# Side chains at an interface: a minibinder for a Providencia DUF1090 protein

We start from an 87-residue minibinder with three helices, set against a DUF1090 domain-containing protein from Providencia. All structures and effects on binding described here come from prediction, not from laboratory tests.

Target sequence: MKKVISVLMCSGLLTLTSHAFATTDSCEDQKKDIEAKLAIATQYSNTSEQVRLQKALDNVNTYCTESRQLNRAEQNLKKKERKVKQKELNLEDAKDELAEAKLDGRQDRVSKKERKVKEKTLDLEEAQDELKQAQEDYKKLNN

Starting design: NSEEEEEKLKELRKIANKLEDILESYMESPIQVPELDEADKELNKLMEEIESGEYSAEDLFKKYNKIVRKVYSTYEKQLKELEELAQ

Folding the sequences together gives this model.
Amino acid sequence: MKKVISVLMCSGLLTLTSHAFATTDSCEDQKKDIEAKLAIATQYSNTSEQVRLQKALDNVNTYCTESRQLNRAEQNLKKKERKVKQKELNLEDAKDELAEAKLDGRQDRVSKKERKVKEKTLDLEEAQDELKQAQEDYKKLNN
Amino acid sequence: NSEEEEEKLKELRKIANKLEDILESYMESPIQVPELDEADKELNKLMEEIESGEYSAEDLFKKYNKIVRKVYSTYEKQLKELEELAQ
Repeated sequence: MKKVISVLMCSGLLTLTSHAFATTDSCEDQKKDIEAKLAIATQYSNTSEQVRLQKALDNVNTYCTESRQLNRAEQNLKKKERKVKQKELNLEDAKDELAEAKLDGRQDRVSKKERKVKEKTLDLEEAQDELKQAQEDYKKLNN
Repeated sequence: NSEEEEEKLKELRKIANKLEDILESYMESPIQVPELDEADKELNKLMEEIESGEYSAEDLFKKYNKIVRKVYSTYEKQLKELEELAQ
């Protein structure tokens, strides 16, 4: 039982930050952002936030390297490229199903497949936007 | 046979995608855990190998299981450290 709960809880704990962090930011930028947030937490005596941010700062100081961040950006880029290709295949499949439904001449099936094509088109557009962001992130680090 | 093999690869792709979503949450955080970075790199390679058609489903499932165990054991370790800080 705890195995499933632990994975979900750890995942949530690792993402408890505001999502303002990008895992592909340089180590210096991550450190600056954490230090700025820590100063704010200290100003408002937010002790729980101070502890969390200090742990994040210690972690970055201990483990973050420029080569690790470049590798993270590269892995993210590969992931987004693969996701775009998968969404392209999913859209192609949906278009084939629509063409088959049109040959069958059943309007209820045509309407259903048209909605599926629109859904897969939106999925592809989202993946393409994410790929564009990953390309920009990689380029920023690969100076 | 090749049809049964193909179905096994389809199922492996589904569960590997779920693991990738979990690791994506980690990769979006500022927390650095070297073992999870390694697992992410290994999973990306596994996903490429699934699409290549060059490997048996059995071999790929073995690689998937190793990655899952690394992710799970790493998360369990991180949770225990967090519990110790809360004492």

The binder's second helix lies along a basic stretch of the target, with binder Asp37, Asp40 and Glu20 (the last from helix 1) pairing with target Arg68, Arg72, Lys79 and Arg82. The end of helix 1 and the following loop meet target Phe21, Ala56 and Tyr63, while helix 3 adds scattered contacts.

Each variant changes the current lead, meaning the best design so far. Mutations always refer to the binder.

## 1. E51F

Binder Glu51, in helix 2, has no lasting contact with the target. Once E51F is introduced, predicted binding is neither tighter nor weaker, so the starting design remains the lead. The ring rests against target Lys85 and Leu89, but the binder moves and helix 3 exchanges partners, perhaps offsetting any gain.

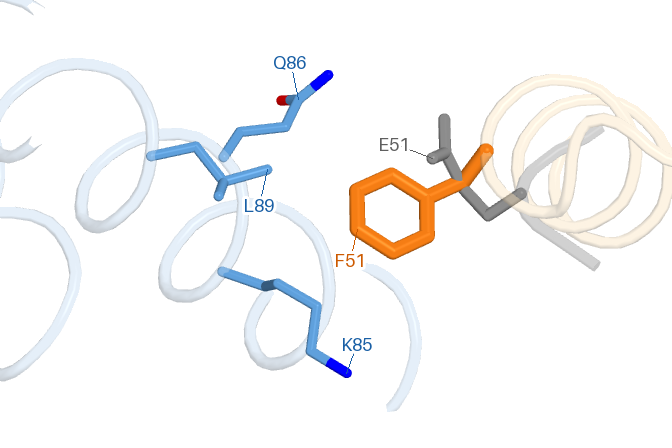
E51F near target Lys85, Gln86 and Leu89, with the old side chain gray, the new one orange and target residues blue. These views use one predicted model apiece and draw its polar contacts as dashes; the description keeps to bonds found in a majority of the models.

## 2. D37E

Binder Asp37, in helix 2, forms salt bridges with target Arg68 and Arg72. Relative to the current lead, D37E is predicted to disfavor complex formation strongly, and it is dropped. No reliable placement of the binder emerges. Glutamate keeps the charge but adds a methylene, which suggests that these arginines need the carboxylate at aspartate's shorter reach.

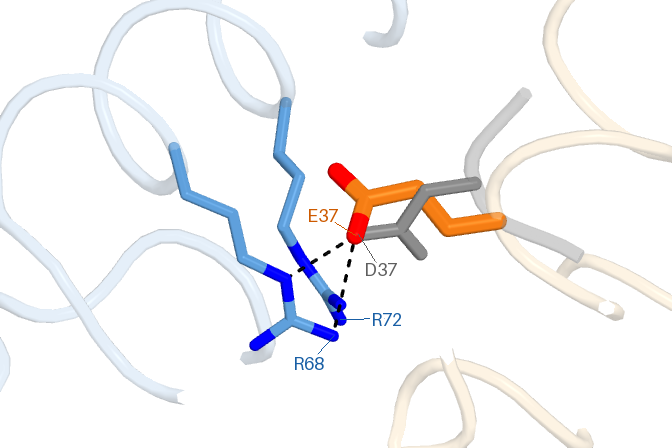
D37E with target Arg68 and Arg72.

## 3. P30L

Binder Pro30, at the end of helix 1, rests against target Phe21. With P30L, the binder is expected to grip the target more tightly, and this variant becomes the current lead. Leucine keeps Phe21 and reaches target Ile34, Leu53 and Ala56, while binder Val33 and Leu82 gain contacts and Ile31 and Gln32 lose some. Fuller coverage of a hydrophobic patch probably explains the improvement.

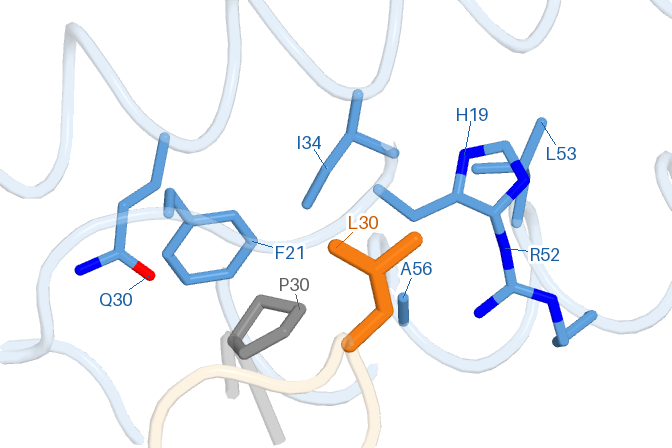
P30L among target residues including Phe21, Ile34, Leu53 and Ala56.

## 4. E48D

Binder Glu48, in helix 2, only grazes target Lys78. E48D makes neither a tighter nor a weaker binder in the prediction, and the lead stands. Aspartate brushes target Arg82 instead. Such a marginal contact apparently leaves the length of the acid unimportant.

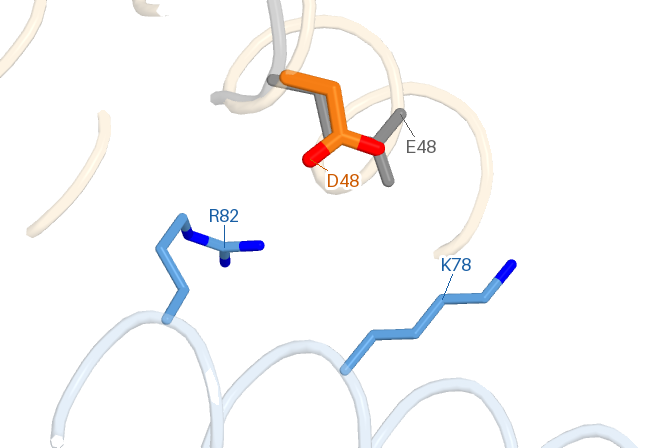
E48D with target Lys78 and Arg82.

## 5. R13F

Binder Arg13, in helix 1, makes glancing contact with target Gln86. R13F seems to work strongly against complex formation in the model and is set aside. The binder docks differently, with phenylalanine against target Val7, Leu8 and Gly12. An exposed aromatic ring may draw it toward this greasy segment at the expense of its former arrangement.

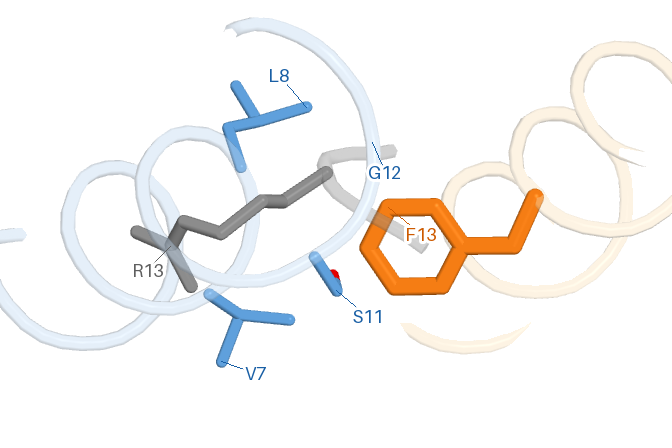
R13F with target Val7, Leu8, Ser11 and Gly12, the old binder overlaid on the new pose.

## 6. M47Q

Binder Met47, in helix 2, leans on target Arg82. After M47Q, the computed grip is about as tight as before, so methionine stays. Glutamine lies against the same arginine, suggesting that a polar side chain of similar length can do the job.

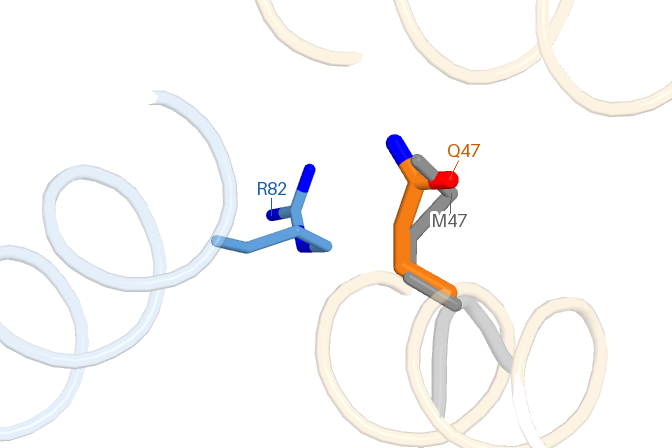
M47Q with target Arg82.

## 7. N44H

Binder Asn44, in helix 2, hydrogen bonds to target Arg82 and to both the backbone and side chain of target Gln75. Once N44H is introduced, the design is predicted to be a much weaker binder, and the lead is unchanged. Histidine keeps the Arg82 bond and touches target Gln75 and Lys78, but the bonds to Gln75 vanish, as does the salt bridge from binder Glu20 to target Lys83. The ring probably cannot reproduce the compact amide's donor and acceptor geometry.

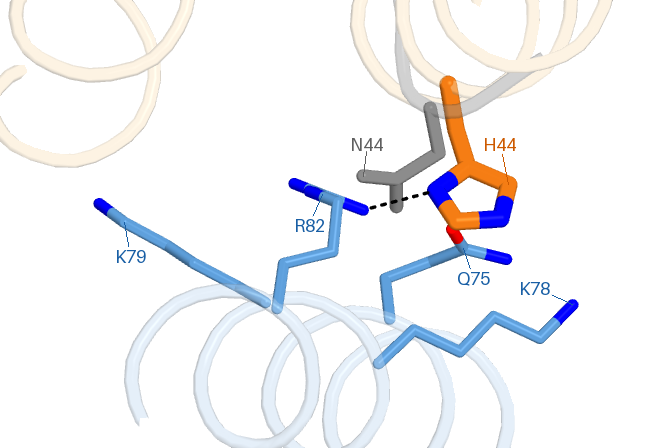
N44H with target Gln75, Lys78, Lys79 and Arg82.

## 8. Y72F

In the current lead, binder Tyr72 of helix 3 has no regular target partner. Y72F seems to leave modelled complex formation unaffected and is not kept. Phenylalanine finds no partner either, so the hydroxyl appears dispensable.

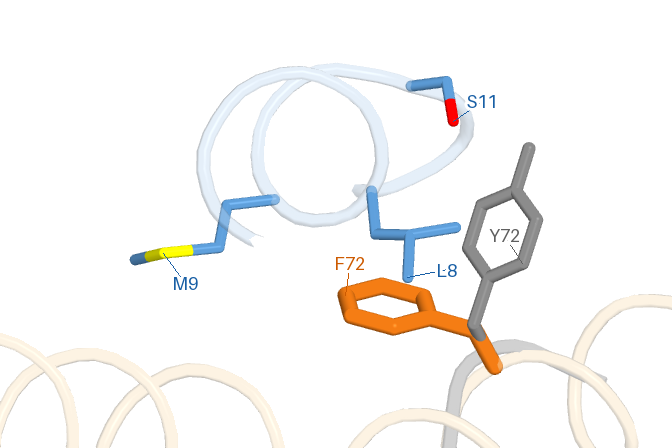
Y72F near target Leu8, Met9 and Ser11.

## 9. L19F

Binder Leu19, in helix 1, does not consistently touch the target. With L19F, the binder is expected to hold the target more loosely, so leucine stays. Phenylalanine also remains out of contact, yet the binder settles elsewhere. The contacts do not explain this, though the larger ring might disturb the binder's own helical packing.

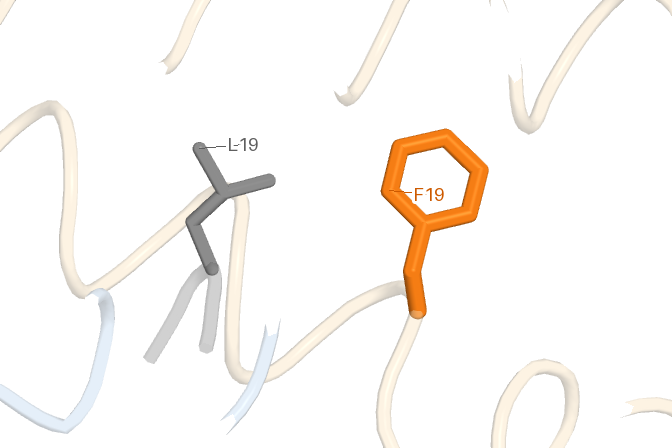
L19F, with the old binder overlaid on the new pose and no target residue close enough to draw.

## 10. N65D

Binder Asn65, in helix 3, hydrogen bonds to the backbone of target Lys3 and Ile5. N65D yields neither tighter nor weaker predicted binding, and the lead holds. Aspartate, lacking the amide donor, loses these bonds, and binder Leu82 parts from target Val51. The bonds to the target's N-terminus therefore seem to contribute little.

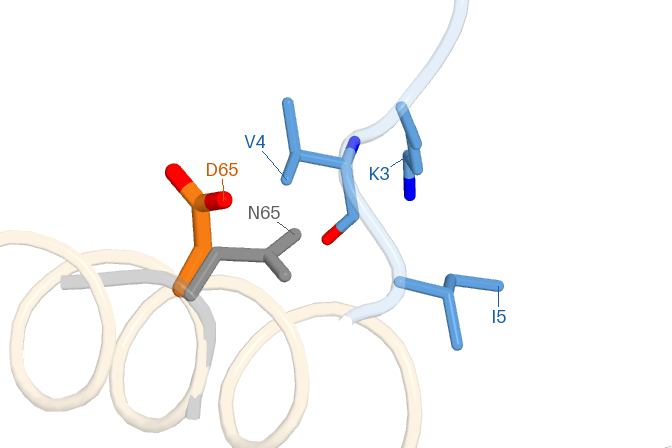
N65D with target Lys3, Val4 and Ile5.

## 11. L30I

Binder Leu30 covers target Phe21, Ile34, Leu53 and Ala56. Relative to the current lead, L30I appears to leave computed complex formation unaffected, and leucine is retained. Isoleucine keeps Ala56 but otherwise turns to target His19 and Arg52. The site seems to accept either branched hydrophobic side chain.

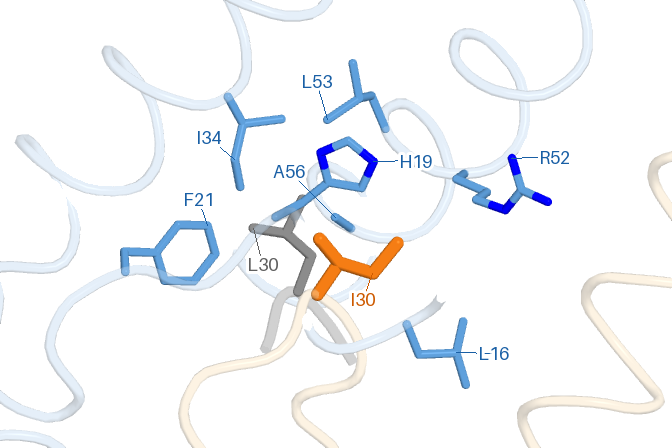
L30I among target residues including His19, Phe21, Arg52 and Ala56.

## 12. S29Y

Binder Ser29, near the end of helix 1, just brushes target Phe21. Once S29Y is made, the binder is predicted to grip more tightly, and S29Y/P30L becomes the current lead. Tyr29 lies against target Arg52 and hydrogen bonds to it through its own backbone. Binder Ile31 gains target Ala56, and binder Gln32 gains target Asn59 and Val60, although binder Leu30 gives up Phe21 and Ala56. Aromatic rings pair well with arginine, and this pairing may help seat the adjoining loop.

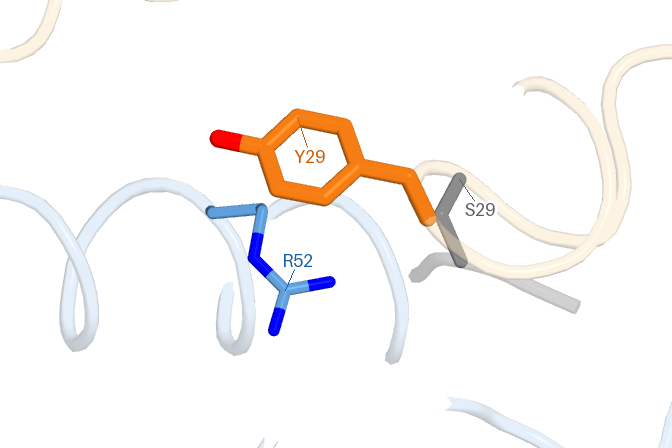
S29Y with target Arg52.

## 13. K41V

Binder Lys41, in helix 2, rests against target Gln75. K41V is predicted to bind neither more tightly nor more weakly and is not carried forward. Valine preserves the contact, which apparently needs neither lysine's length nor its charge.

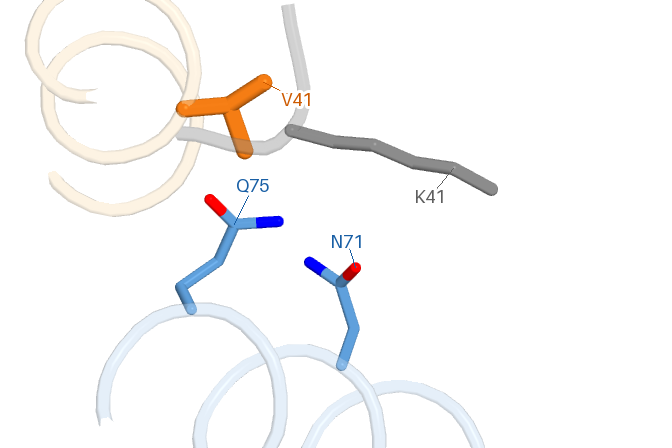
K41V with target Asn71 and Gln75.

## 14. I31P

Binder Ile31, in the loop, now nestles against target Phe21, Ile34 and Ala56. I31P seems to disfavor complex formation in the prediction, so isoleucine stays. Proline keeps Phe21 and its backbone hydrogen bonds to target Arg68 and Arg72, but Ile34 and Ala56 are lost. Binder Tyr29 also leaves target Arg52, and binder Gln32 loses its bond to target Gln69. The small, rigid ring probably both underfills the patch and reshapes the loop.

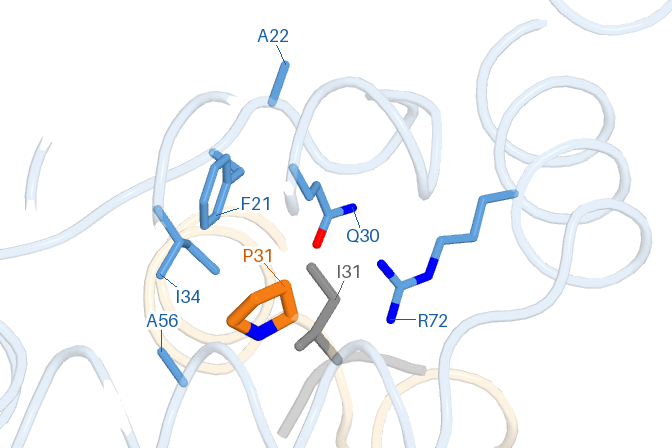
I31P among target residues including Phe21, Ile34, Ala56 and Arg72.

## 15. E51F

This mutation returns on the S29Y/P30L background, where binder Glu51 still has no stable target partner. With E51F, the expected grip about matches that of the current lead, which stays in place. This time the ring makes no lasting contact, suggesting that the position lies outside the useful interface.

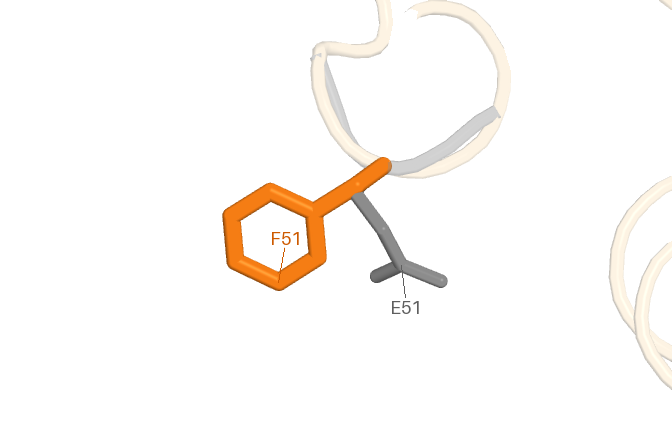
E51F, with the old binder overlaid on the new pose and no target residue within drawing range.

## 16. M47A

Binder Met47 still lies against target Arg82. Once M47A is introduced, predicted binding becomes much weaker, and methionine is kept. The binder takes up another orientation, with alanine touching target Thr17 and Arg82. Since glutamine is tolerated, the likely requirement is side-chain length rather than sulfur or hydrophobicity.

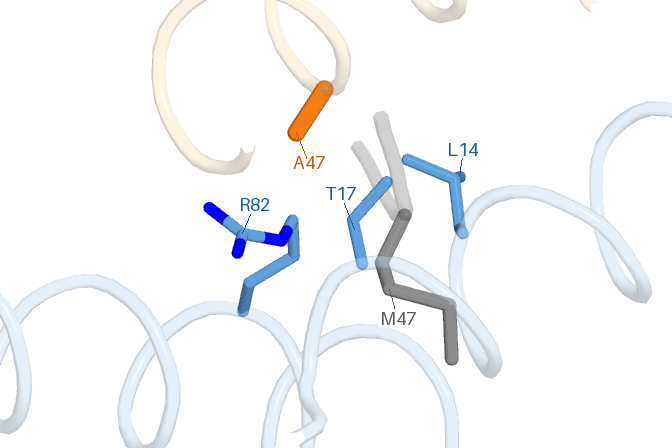
M47A with target Leu14, Thr17 and Arg82, the old binder overlaid on the new pose.

## 17. Y26F

Binder Tyr26, in helix 1, hydrogen bonds to target Arg72 in the starting design but has no persistent contact in the current lead. Y26F is computed to disfavor complex formation strongly and is dropped. Phenylalanine has no partner either, yet the binder slides, separating its Glu20 from target Lys79 and Arg82. The hydroxyl seems to matter, although its contacts do not show why.

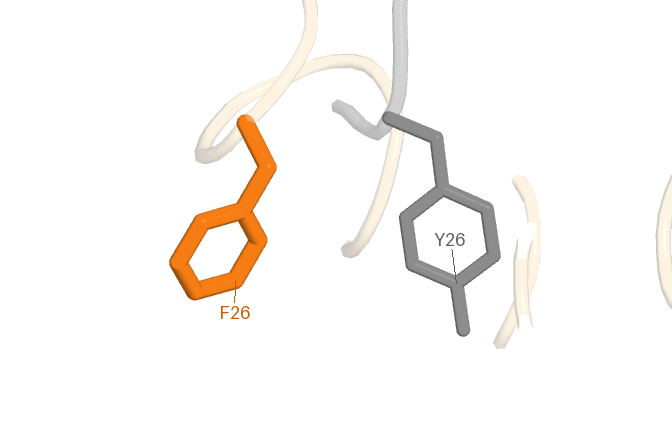
Y26F, with the old binder overlaid on the new pose and no target residue near enough to show.

## 18. E20D

Binder Glu20, in helix 1, lies against target Lys79 and forms salt bridges with target Arg82 and Lys83. After E20D, the binder is expected to grip far more loosely, so the lead is unchanged. The binder moves, and aspartate hydrogen bonds to target His19 instead. The shorter acid probably cannot span the gap to the basic cluster.

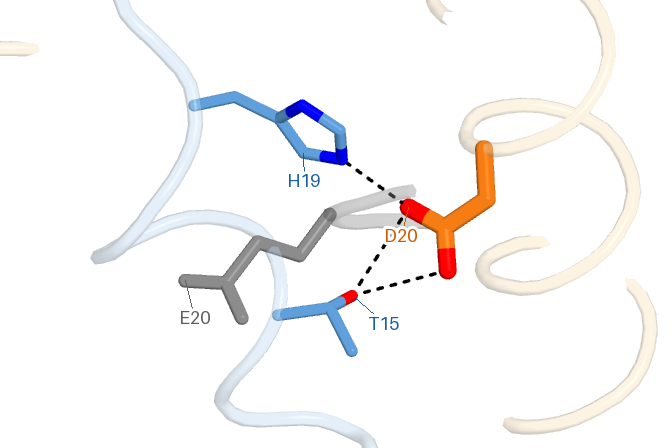
E20D with target Thr15 and His19, the old binder overlaid on the new pose.

## 19. M27Q

Binder Met27, in helix 1, lightly touches target Thr23 and Arg72. M27Q gives a weaker binder in the prediction and is not adopted. Glutamine rests against target Leu16 instead. Methionine's nonpolar character may help here, but such faint contacts leave the cause uncertain.

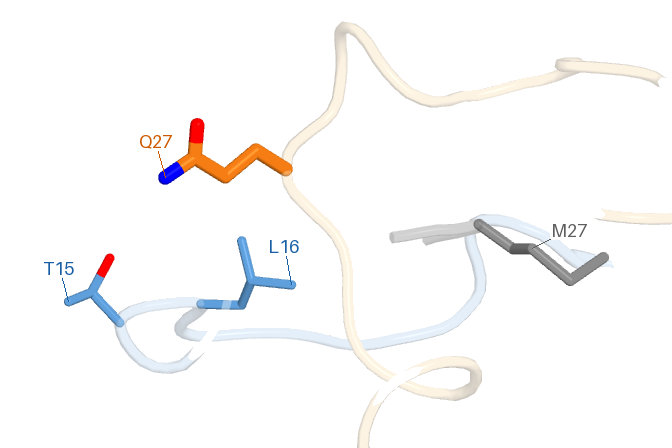
M27Q with target Thr15 and Leu16, the old binder overlaid on the new pose.

## What this target wants from a binder

The best design is S29Y/P30L, with a confidently modelled interface and far better predicted binding than the start.

Final design: NSEEEEEKLKELRKIANKLEDILESYMEYLIQVPELDEADKELNKLMEEIESGEYSAEDLFKKYNKIVRKVYSTYEKQLKELEELAQ

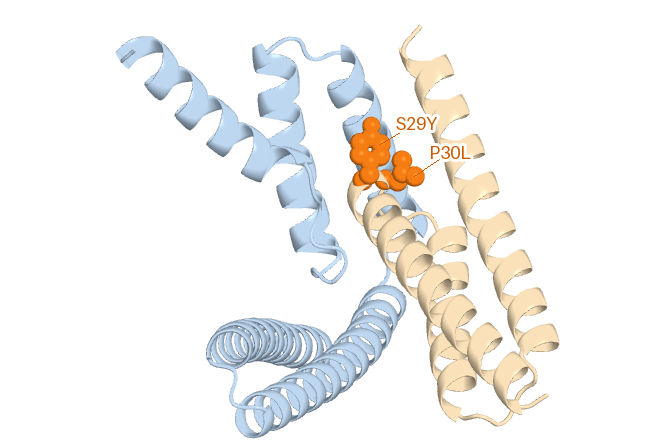
The final complex, with the target pale blue, the binder pale orange and side chains that differ from the start as orange spheres.

Along the target's basic helix, the predictions favor side chains of the proper reach. The binder needs a short acid at 37 for target Arg68 and Arg72, and a long acid at 20 for target Arg82 and Lys83. They also favor asparagine at 44, bonding to target Gln75 and Arg82, and a long side chain such as methionine or glutamine at 47.

Around the binder's loop, they favor tyrosine at 29 against target Arg52, and isoleucine at 31 on target Phe21, Ile34 and Ala56. Leucine or isoleucine suits position 30, although Leu30 is no longer a prominent contact once Tyr29 is present. Binder Gln32, Pro34, Asp40, Glu81 and Leu82 also contact the target but remain untested.

The substitutions tried at binder positions 41, 48, 51, 65 and 72 make little predicted difference. The predictions argue against resizing the acids at 20 and 37, placing histidine at 44 or proline at 31, shrinking position 47 to alanine, and putting phenylalanine at 13 or 19. They also favor keeping binder Tyr26 and Met27, even though neither has much direct contact with the target.